Designing a nanobody against a Planktothrix nuclease

A helix-borne tryptophan, surrounded by leucines and charged side chains, marks this site on a putative SNase-like nuclease from Planktothrix. All structures and binding changes here are computer predictions, not laboratory measurements.

Target sequence: MGVFYLIKMQKLILTPNFIIDGDTFIAEYNGAATKFRARWIDAPEIQKLGKISTETDLNQWKWGELSRRYLDHLIQGKQLTVIIHETDPYNRILSDWYLGRSNLQLQLLRVGLAVAFLEPRIVYESRNLTKLDIILATRILQHQYYAIQSQKGVWSDAQFMIPSEYRKMI

Starting nanobody: QVQLQESGGGLVQAGGSLRLSCAASAATLSDYVMGWYRQAPGKERAAAAAAFSPDNTAAADSVKGRFTISRDNAKNTVYLQMNSLKPEDTAVYYCAATSVYDANPQYWGQGTQVTVSS

Backbone model:
């Protein structure tokens, strides 16, 4: 069974030490401070030190800070169930995050503090996805649709640029 | 419901200064990201300055070094100090408060006109 046993869901119990932004936290894992990245979502970018601060940067960073605060408020000091999948090129563990039975990626999407970021994962890795993965991907789109239609978070802001497009511009 | 009231706009000569004020009611500003936006004739509303947290502010490069956002928690008021004003700063200036804890995540003031004559 080559590539197909790859990733049986490995469940971890973690307490976040530090919330970097709306889609990344740091926790102790295997004796080291380790970055955990929420799978299939993209949070607005937080402020970065740089040469130029455009009007678009200020608006993006507003939502980035609000997204970070919301996540921090939800999970600081609490134990999460974290389902890990793989390590990305930036040494972050791609993972799904649960507080009790609640999926946090879905919660961030529903309040409009993250956007769905599925395309590369679904296209390139579809043969490795389980039924549960497909259910989660479907729910991600449904929760984003709810946020858009109800003008939650970033979807209330006509000036908001989704993070993947924002990153291409800078 | 947060209500925001801008004041301090007006006509000023190029090189002059103005201080805009944004008084907030019905909410404590510490729970919000506060910002000043401006809309020049024929342009989209764009961010000019923001206070992301108590210690973290930024201004757009077009006004960097000239505009400074600040707040007075005792008066529940946010300010925009505008120095070395140029004709291209002519716009309606809006105060904004943004939070994810309310049903309406963004609140706007009515706007105050700033006109810079050469």
């Amino acid at each position: 069974m080559g590539v197909f046993y790859l990733i049986k869901m490995q469940k971890l119990i973690l307490t976040p030490n530090f919330i970097i932004d709306g889609d990344t936290f740091i926790a102790e894992y295997n004796g080291a401070a380790t970055k955990f990245r929420a799978r299939w979502i993209d949070a607005p970018e937080i402020q970065k030190l740089g040469k130029i601060s455009t009007e678009t940067d200020l608006n993006q960073w507003k939502w980035g800070e609000l997204s970070r605060r919301y996540l921090d408020h939800l999970i600081q000091g609490k134990q999460l169930t974290v389902i890990i999948h793989e390590t990305d090129p930036y040494n972050r563990i791609l993972s799904d995050w649960y507080l009790g039975r609640s999926n946090l990626q879905l919660q961030l999407l529903r309040v409009g503090l993250a956007v769905a970021f599925l395309e590369p994962r679904i296209v390139y890795e579809s043969r490795n996805l389980t039924k549960l993965d497909i259910i989660l991907a479907t729910r991600i789109l449904q929760h984003q649709y709810y946020a858009i239609q109800s003008q939650k978070g970033v979807w209330s802001d006509a000036q908001f640029m989704i993070p993947s497009e924002y990153r291409k511009m800078i | 419901q947060v209500q925001l009231q801008e004041s301090g706009g007006g006509l000023v000569q190029a090189g002059g200064s103005l201080r805009l004020s944004c008084a907030a009611s019905a909410a404590t500003l510490s729970d919000y990201v506060m910002g000043w936006y401006r809309q020049a004739p024929g342009k989209e509303r764009a961010a000019a300055a923001a206070a992301f947290s108590p210690d973290n502010t930024a201004a757009a490069d077009s006004v960097k070094g000239r505009f400074t956002i600040s707040r007075d928690n005792a008066k529940n008021t946010v300010y925009l100090q505008m120095n070395s004003l140029k004709p291209e700063d002519t716009a309606v200036y809006y105060c904004a408060a943004t939070s994810v804890y309310d049903a309406n995540p963004q609140y706007w003031g009515q706007g105050t006109q700033v006109t810079v004559s050469s």

Each design mutates the running best, initially this nanobody, and is compared with it.

Q: I only have budget for designs predicted to improve binding. Does F52L with S99R qualify?

A: It doesn't; predicted binding falls sharply. In CDR2, Phe52 rests against target Gln47, Leu58, Trp61 and Lys62, while CDR3's Ser99 grazes target Leu66. The mutant cannot be placed reliably. Leucine may cover too little, or arginine may crowd the helix.

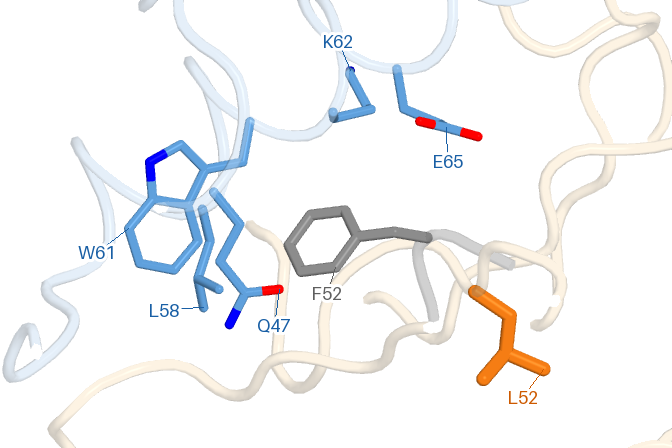
F52L, with the old side chain gray, the new one orange, and target Gln47, Leu58, Trp61, Lys62 and Glu65 blue. Only one of the repeated predictions is pictured each time, with dashes for its possible hydrogen bonds; a bond that most other predictions lack is treated as absent in the text.

Q: S53D with N56V: keep or toss?

A: Toss; modelled binding is far worse, with no dependable pose. Valine cannot reproduce binder Asn56's hydrogen bond to target Gln47. Binder Ser53 lies near target Glu65 and Arg69, so aspartate might meet repulsion as well as attraction.

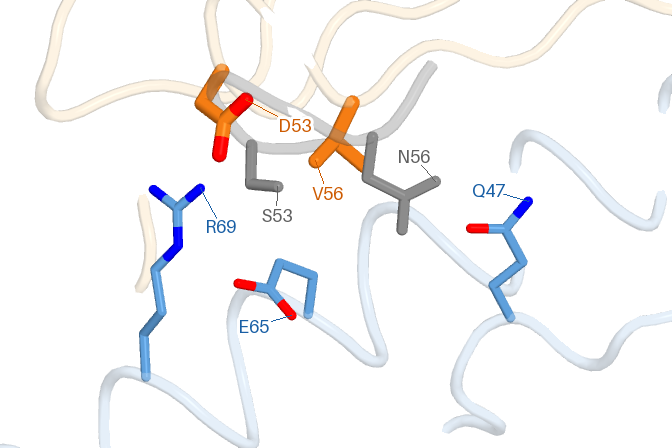
S53D and N56V laid onto the earlier pose, beside target Gln47, Glu65 and Arg69.

Q: Is A50I tolerated without loss of predicted affinity?

A: Yes, and predicted affinity even improves greatly, making this the running best. CDR2's Ala50 hardly reaches target Leu58, whereas isoleucine packs against it, probably filling a hydrophobic gap. Binder Phe52 meanwhile gives up its packing with target Gln47 and Leu58.

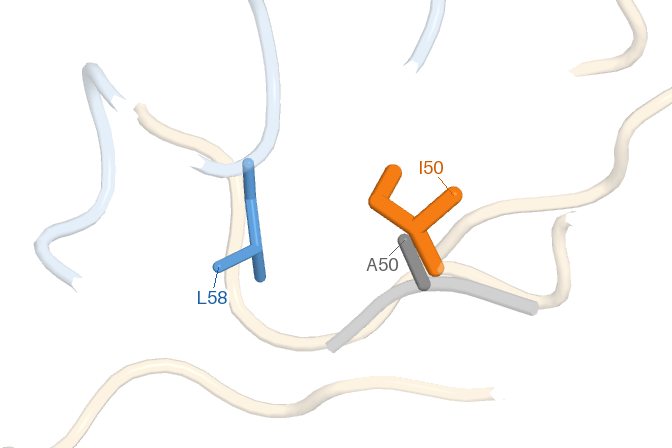
A50I beside target Leu58.

Q: Does S30E earn a place in a budget reserved for improvements?

A: It doesn't; computed binding is about flat, and the running best stands. Neither serine nor glutamate at this CDR1 position makes lasting contact with the target.

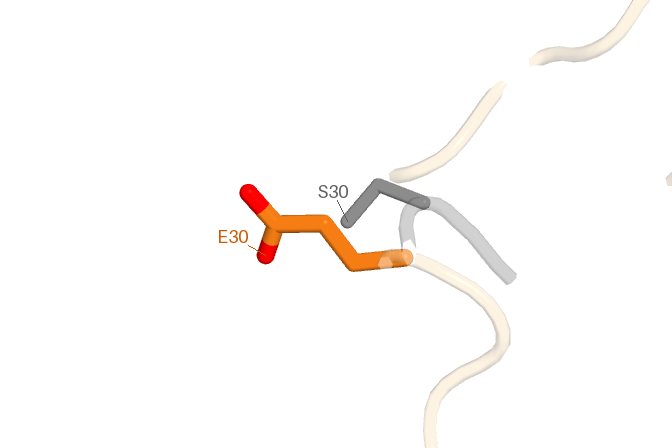
S30E, with no target residue near enough to draw.

Q: A58G with P105K: keep or toss, binding-wise?

A: Keep; predicted binding improves, and both join the running best. Binder position 58 still only brushes the target, and Lys105 loses proline's packing against target Lys152, Gly153 and Ser156. These local contacts don't explain the gain. The nanobody may settle differently, since its Ser30 and Thr57 gain backbone hydrogen bonds to target Arg69 and Gln47, respectively.

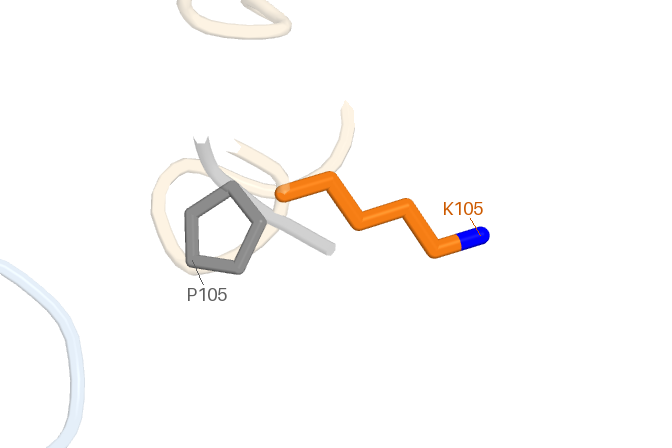
P105K, with the old binder laid onto the new pose and no target residue close enough to show.

Q: Is F52D with Y101S tolerated?

A: No, much predicted affinity is lost. Binder Asp52 forms salt bridges with target Arg68 and Arg69, but sacrifices most of the ring's packing and sits near the target's negative Glu65. In CDR3, Tyr101's packing against target His73 gives way to serine's faint contact with target Tyr70. Either mutation could be responsible.

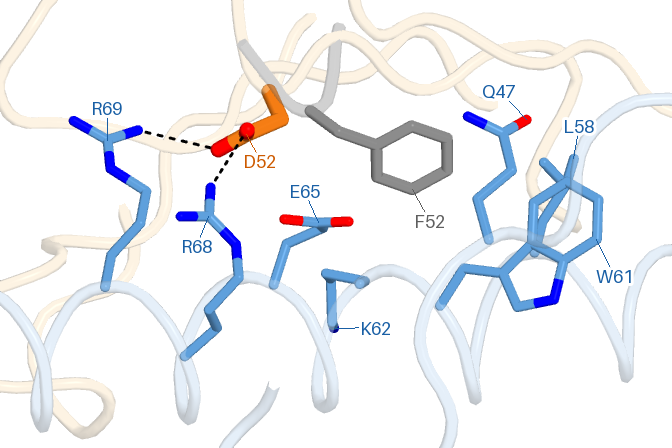
F52D among target Trp61, Glu65, Arg68 and Arg69.

Q: On my budget, does I50E with N104L qualify?

A: It doesn't; expected binding drops steeply. Binder Glu50 loses isoleucine's packing against target Leu58. CDR3's Asn104 hydrogen-bonds to the backbone of target Gln151 and Gly153, which leucine's side chain cannot do; it leans on target Leu113 instead. Both losses plausibly matter.

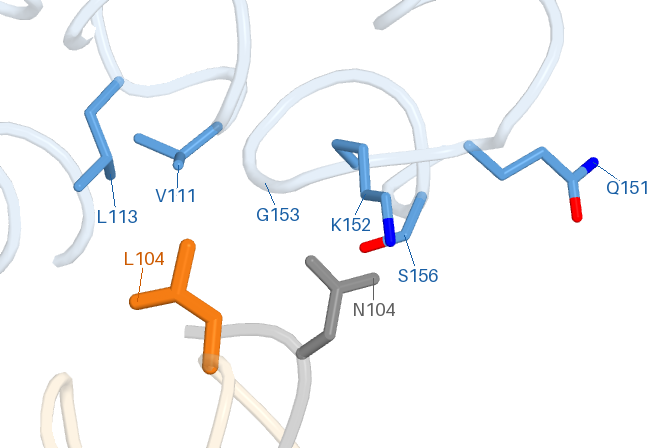
N104L near target Leu113, Gln151, Lys152 and Gly153.

Q: F52D alone: keep or toss?

A: Toss; modelled binding worsens greatly even with binder Tyr101 intact. The salt bridges to target Arg68 and Arg69 appear again, but apparently cannot offset placing a carboxylate beside target Glu65 while removing the ring.

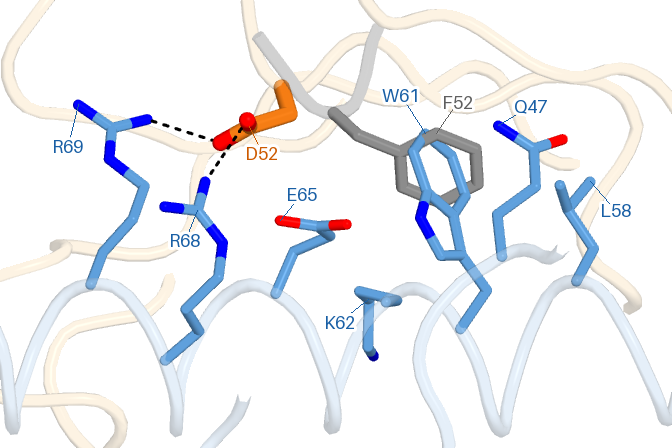
F52D with target Trp61, Lys62, Glu65, Arg68 and Arg69.

Q: Can the nanobody tolerate Y32V with N104Y?

A: No, computed affinity falls a long way. Binder position 32 only skims target Arg69, before and after. Binder Tyr104 packs against target Tyr70, Val111 and Leu113 and bonds backbone to backbone with Gly153, seemingly a poor substitute for asparagine's side-chain hydrogen bonds.

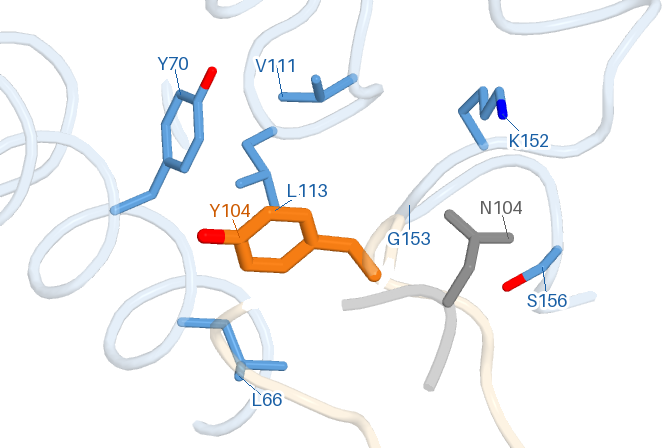
N104Y among target Tyr70, Val111, Leu113 and Gly153.

Q: Is Y32F with N104Y worth my budget?

A: It isn't; predicted binding goes far down. Binder Phe32 preserves the ring and its light contact with target Arg69. Binder Tyr104 meets target Lys152 but lacks asparagine's hydrogen bonds. Suspicion falls on the shared N104Y, though it is not tested alone.

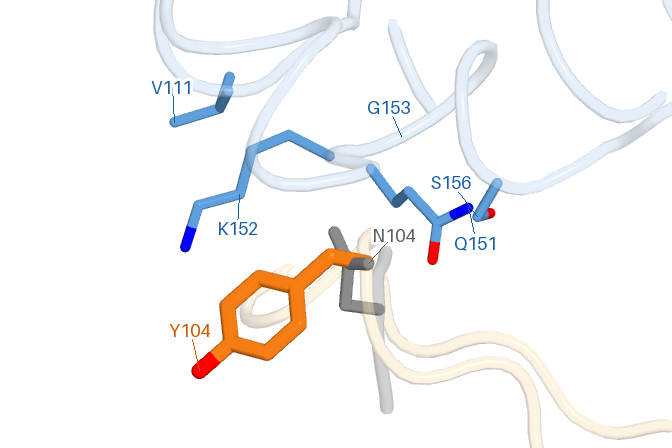
N104Y beside target Gln151, Lys152 and Gly153.

Q: S30E with F52S: keep or toss?

A: Keep; modelled binding improves, and both enter the running best. Binder Ser52 trades aromatic packing for a hydrogen bond to target Glu65, where a neutral hydroxyl should fit better than aspartate. Binder positions 30 and 52 retain their backbone bonds to target Arg69, Tyr32 adds another, and Ile50 reaches target Trp61. S30E's earlier neutral result hints at serine as the cause, but that comes from a different background.

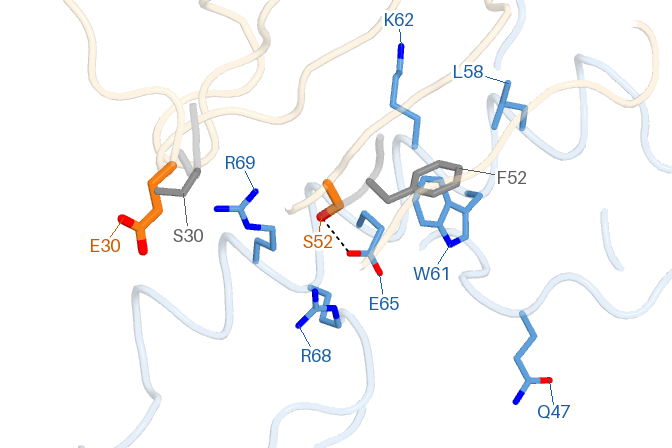
F52S and S30E, with target Trp61, Glu65, Arg68 and Arg69.

Q: Is Y101D with A103G tolerated?

A: No, expected affinity drops heavily, and no trustworthy pose emerges. The mutations remove the binder's Tyr101 ring from target His73 and its Ala103 methyl from target Trp63. Glycine may also loosen CDR3.

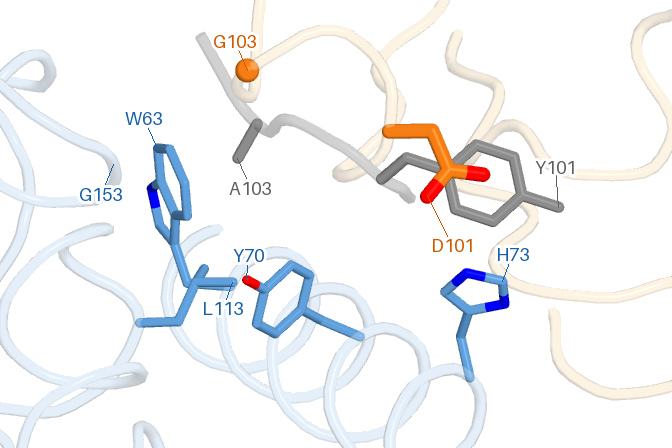
A103G and Y101D laid onto the earlier pose, near target Trp63, Tyr70 and His73.

Q: If I pay only for improvements, does G58F qualify?

A: It doesn't; predicted binding is roughly unchanged, so glycine stays. Binder Phe58 packs against target Gln47, Leu58, Trp61 and Glu65, a surface glycine scarcely reaches. However, binder Ile50 and Asn56 lose their packing against that tryptophan, so gains and losses may cancel.

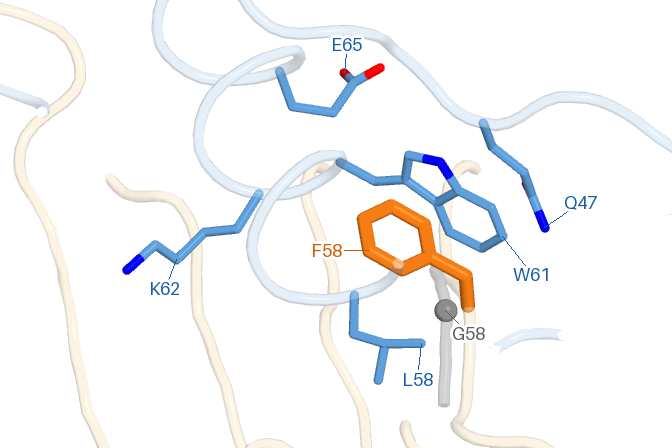
G58F with target Gln47, Leu58, Trp61 and Glu65.

Q: T98R: keep or toss, binding-wise?

A: Toss; computed binding is much worse, and the pose becomes uncertain. CDR3's compact Thr98 sits against target Leu66, where a long, charged arginine probably cannot fit.

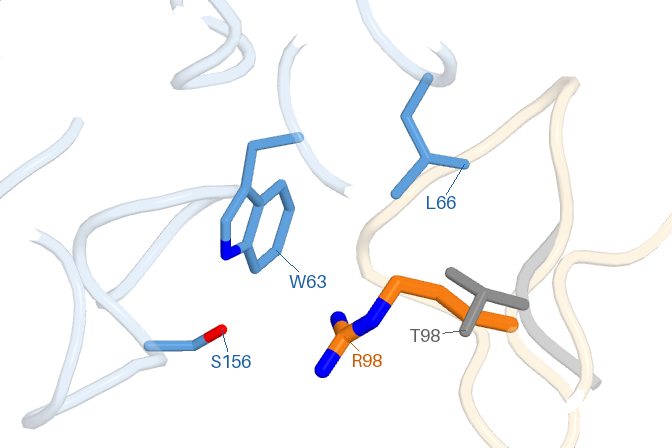
T98R near target Trp63, Leu66 and Ser156.

Q: Is N104F tolerated without loss of predicted affinity?

A: No, the predicted loss is large, with no reliable placement. Phenylalanine cannot supply binder Asn104's hydrogen bonds to target Gln151 and Gly153. This lone mutation supports the inference that the leucine and tyrosine designs also suffer from losing the amide.

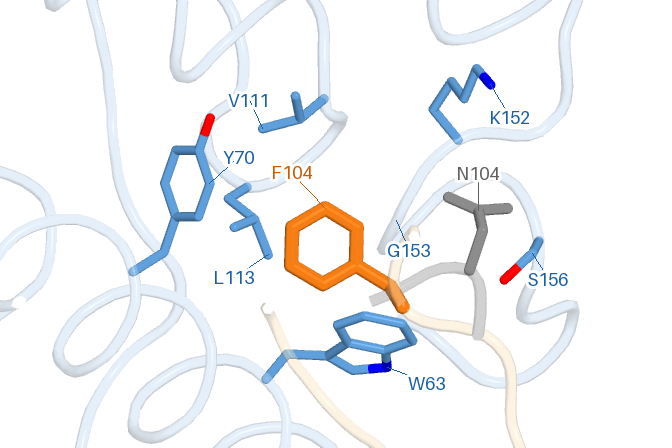
N104F among target Trp63, Tyr70, Leu113 and Gly153.

The overall best carries S30E, A50I, F52S, A58G and P105K. It has a confidently modelled interface and is predicted to bind far better than the start.

Final sequence: QVQLQESGGGLVQAGGSLRLSCAASAATLEDYVMGWYRQAPGKERAAAAIASSPDNTGAADSVKGRFTISRDNAKNTVYLQMNSLKPEDTAVYYCAATSVYDANKQYWGQGTQVTVSS

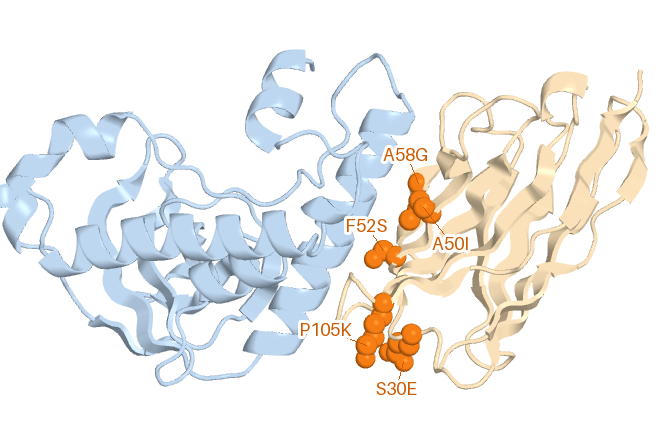
The final complex, with the target pale blue, the binder pale orange and the mutated side chains as orange spheres.

The predictions favor a binder that covers the target's Leu58 and Trp61 with a hydrophobic side chain, as Ile50 does, and offers neutral hydrogen-bond donors, Ser52 and Asn56, to target Glu65. The binder's backbone at positions 30, 32 and 52 engages target Arg69.

In CDR3, they favor compact Thr98 against target Leu66 and Asn104's amide against the backbone of target Gln151 and Gly153. Binder Tyr101 and Ala103 also appear worth retaining, though neither is tested alone.

They disfavor aspartate at binder position 52, arginine at 98, bulky hydrophobic or aromatic residues at 104, and possibly glutamate at 50. Extra packing or salt bridges do not guarantee better predicted binding, so weigh each new contact against those it displaces.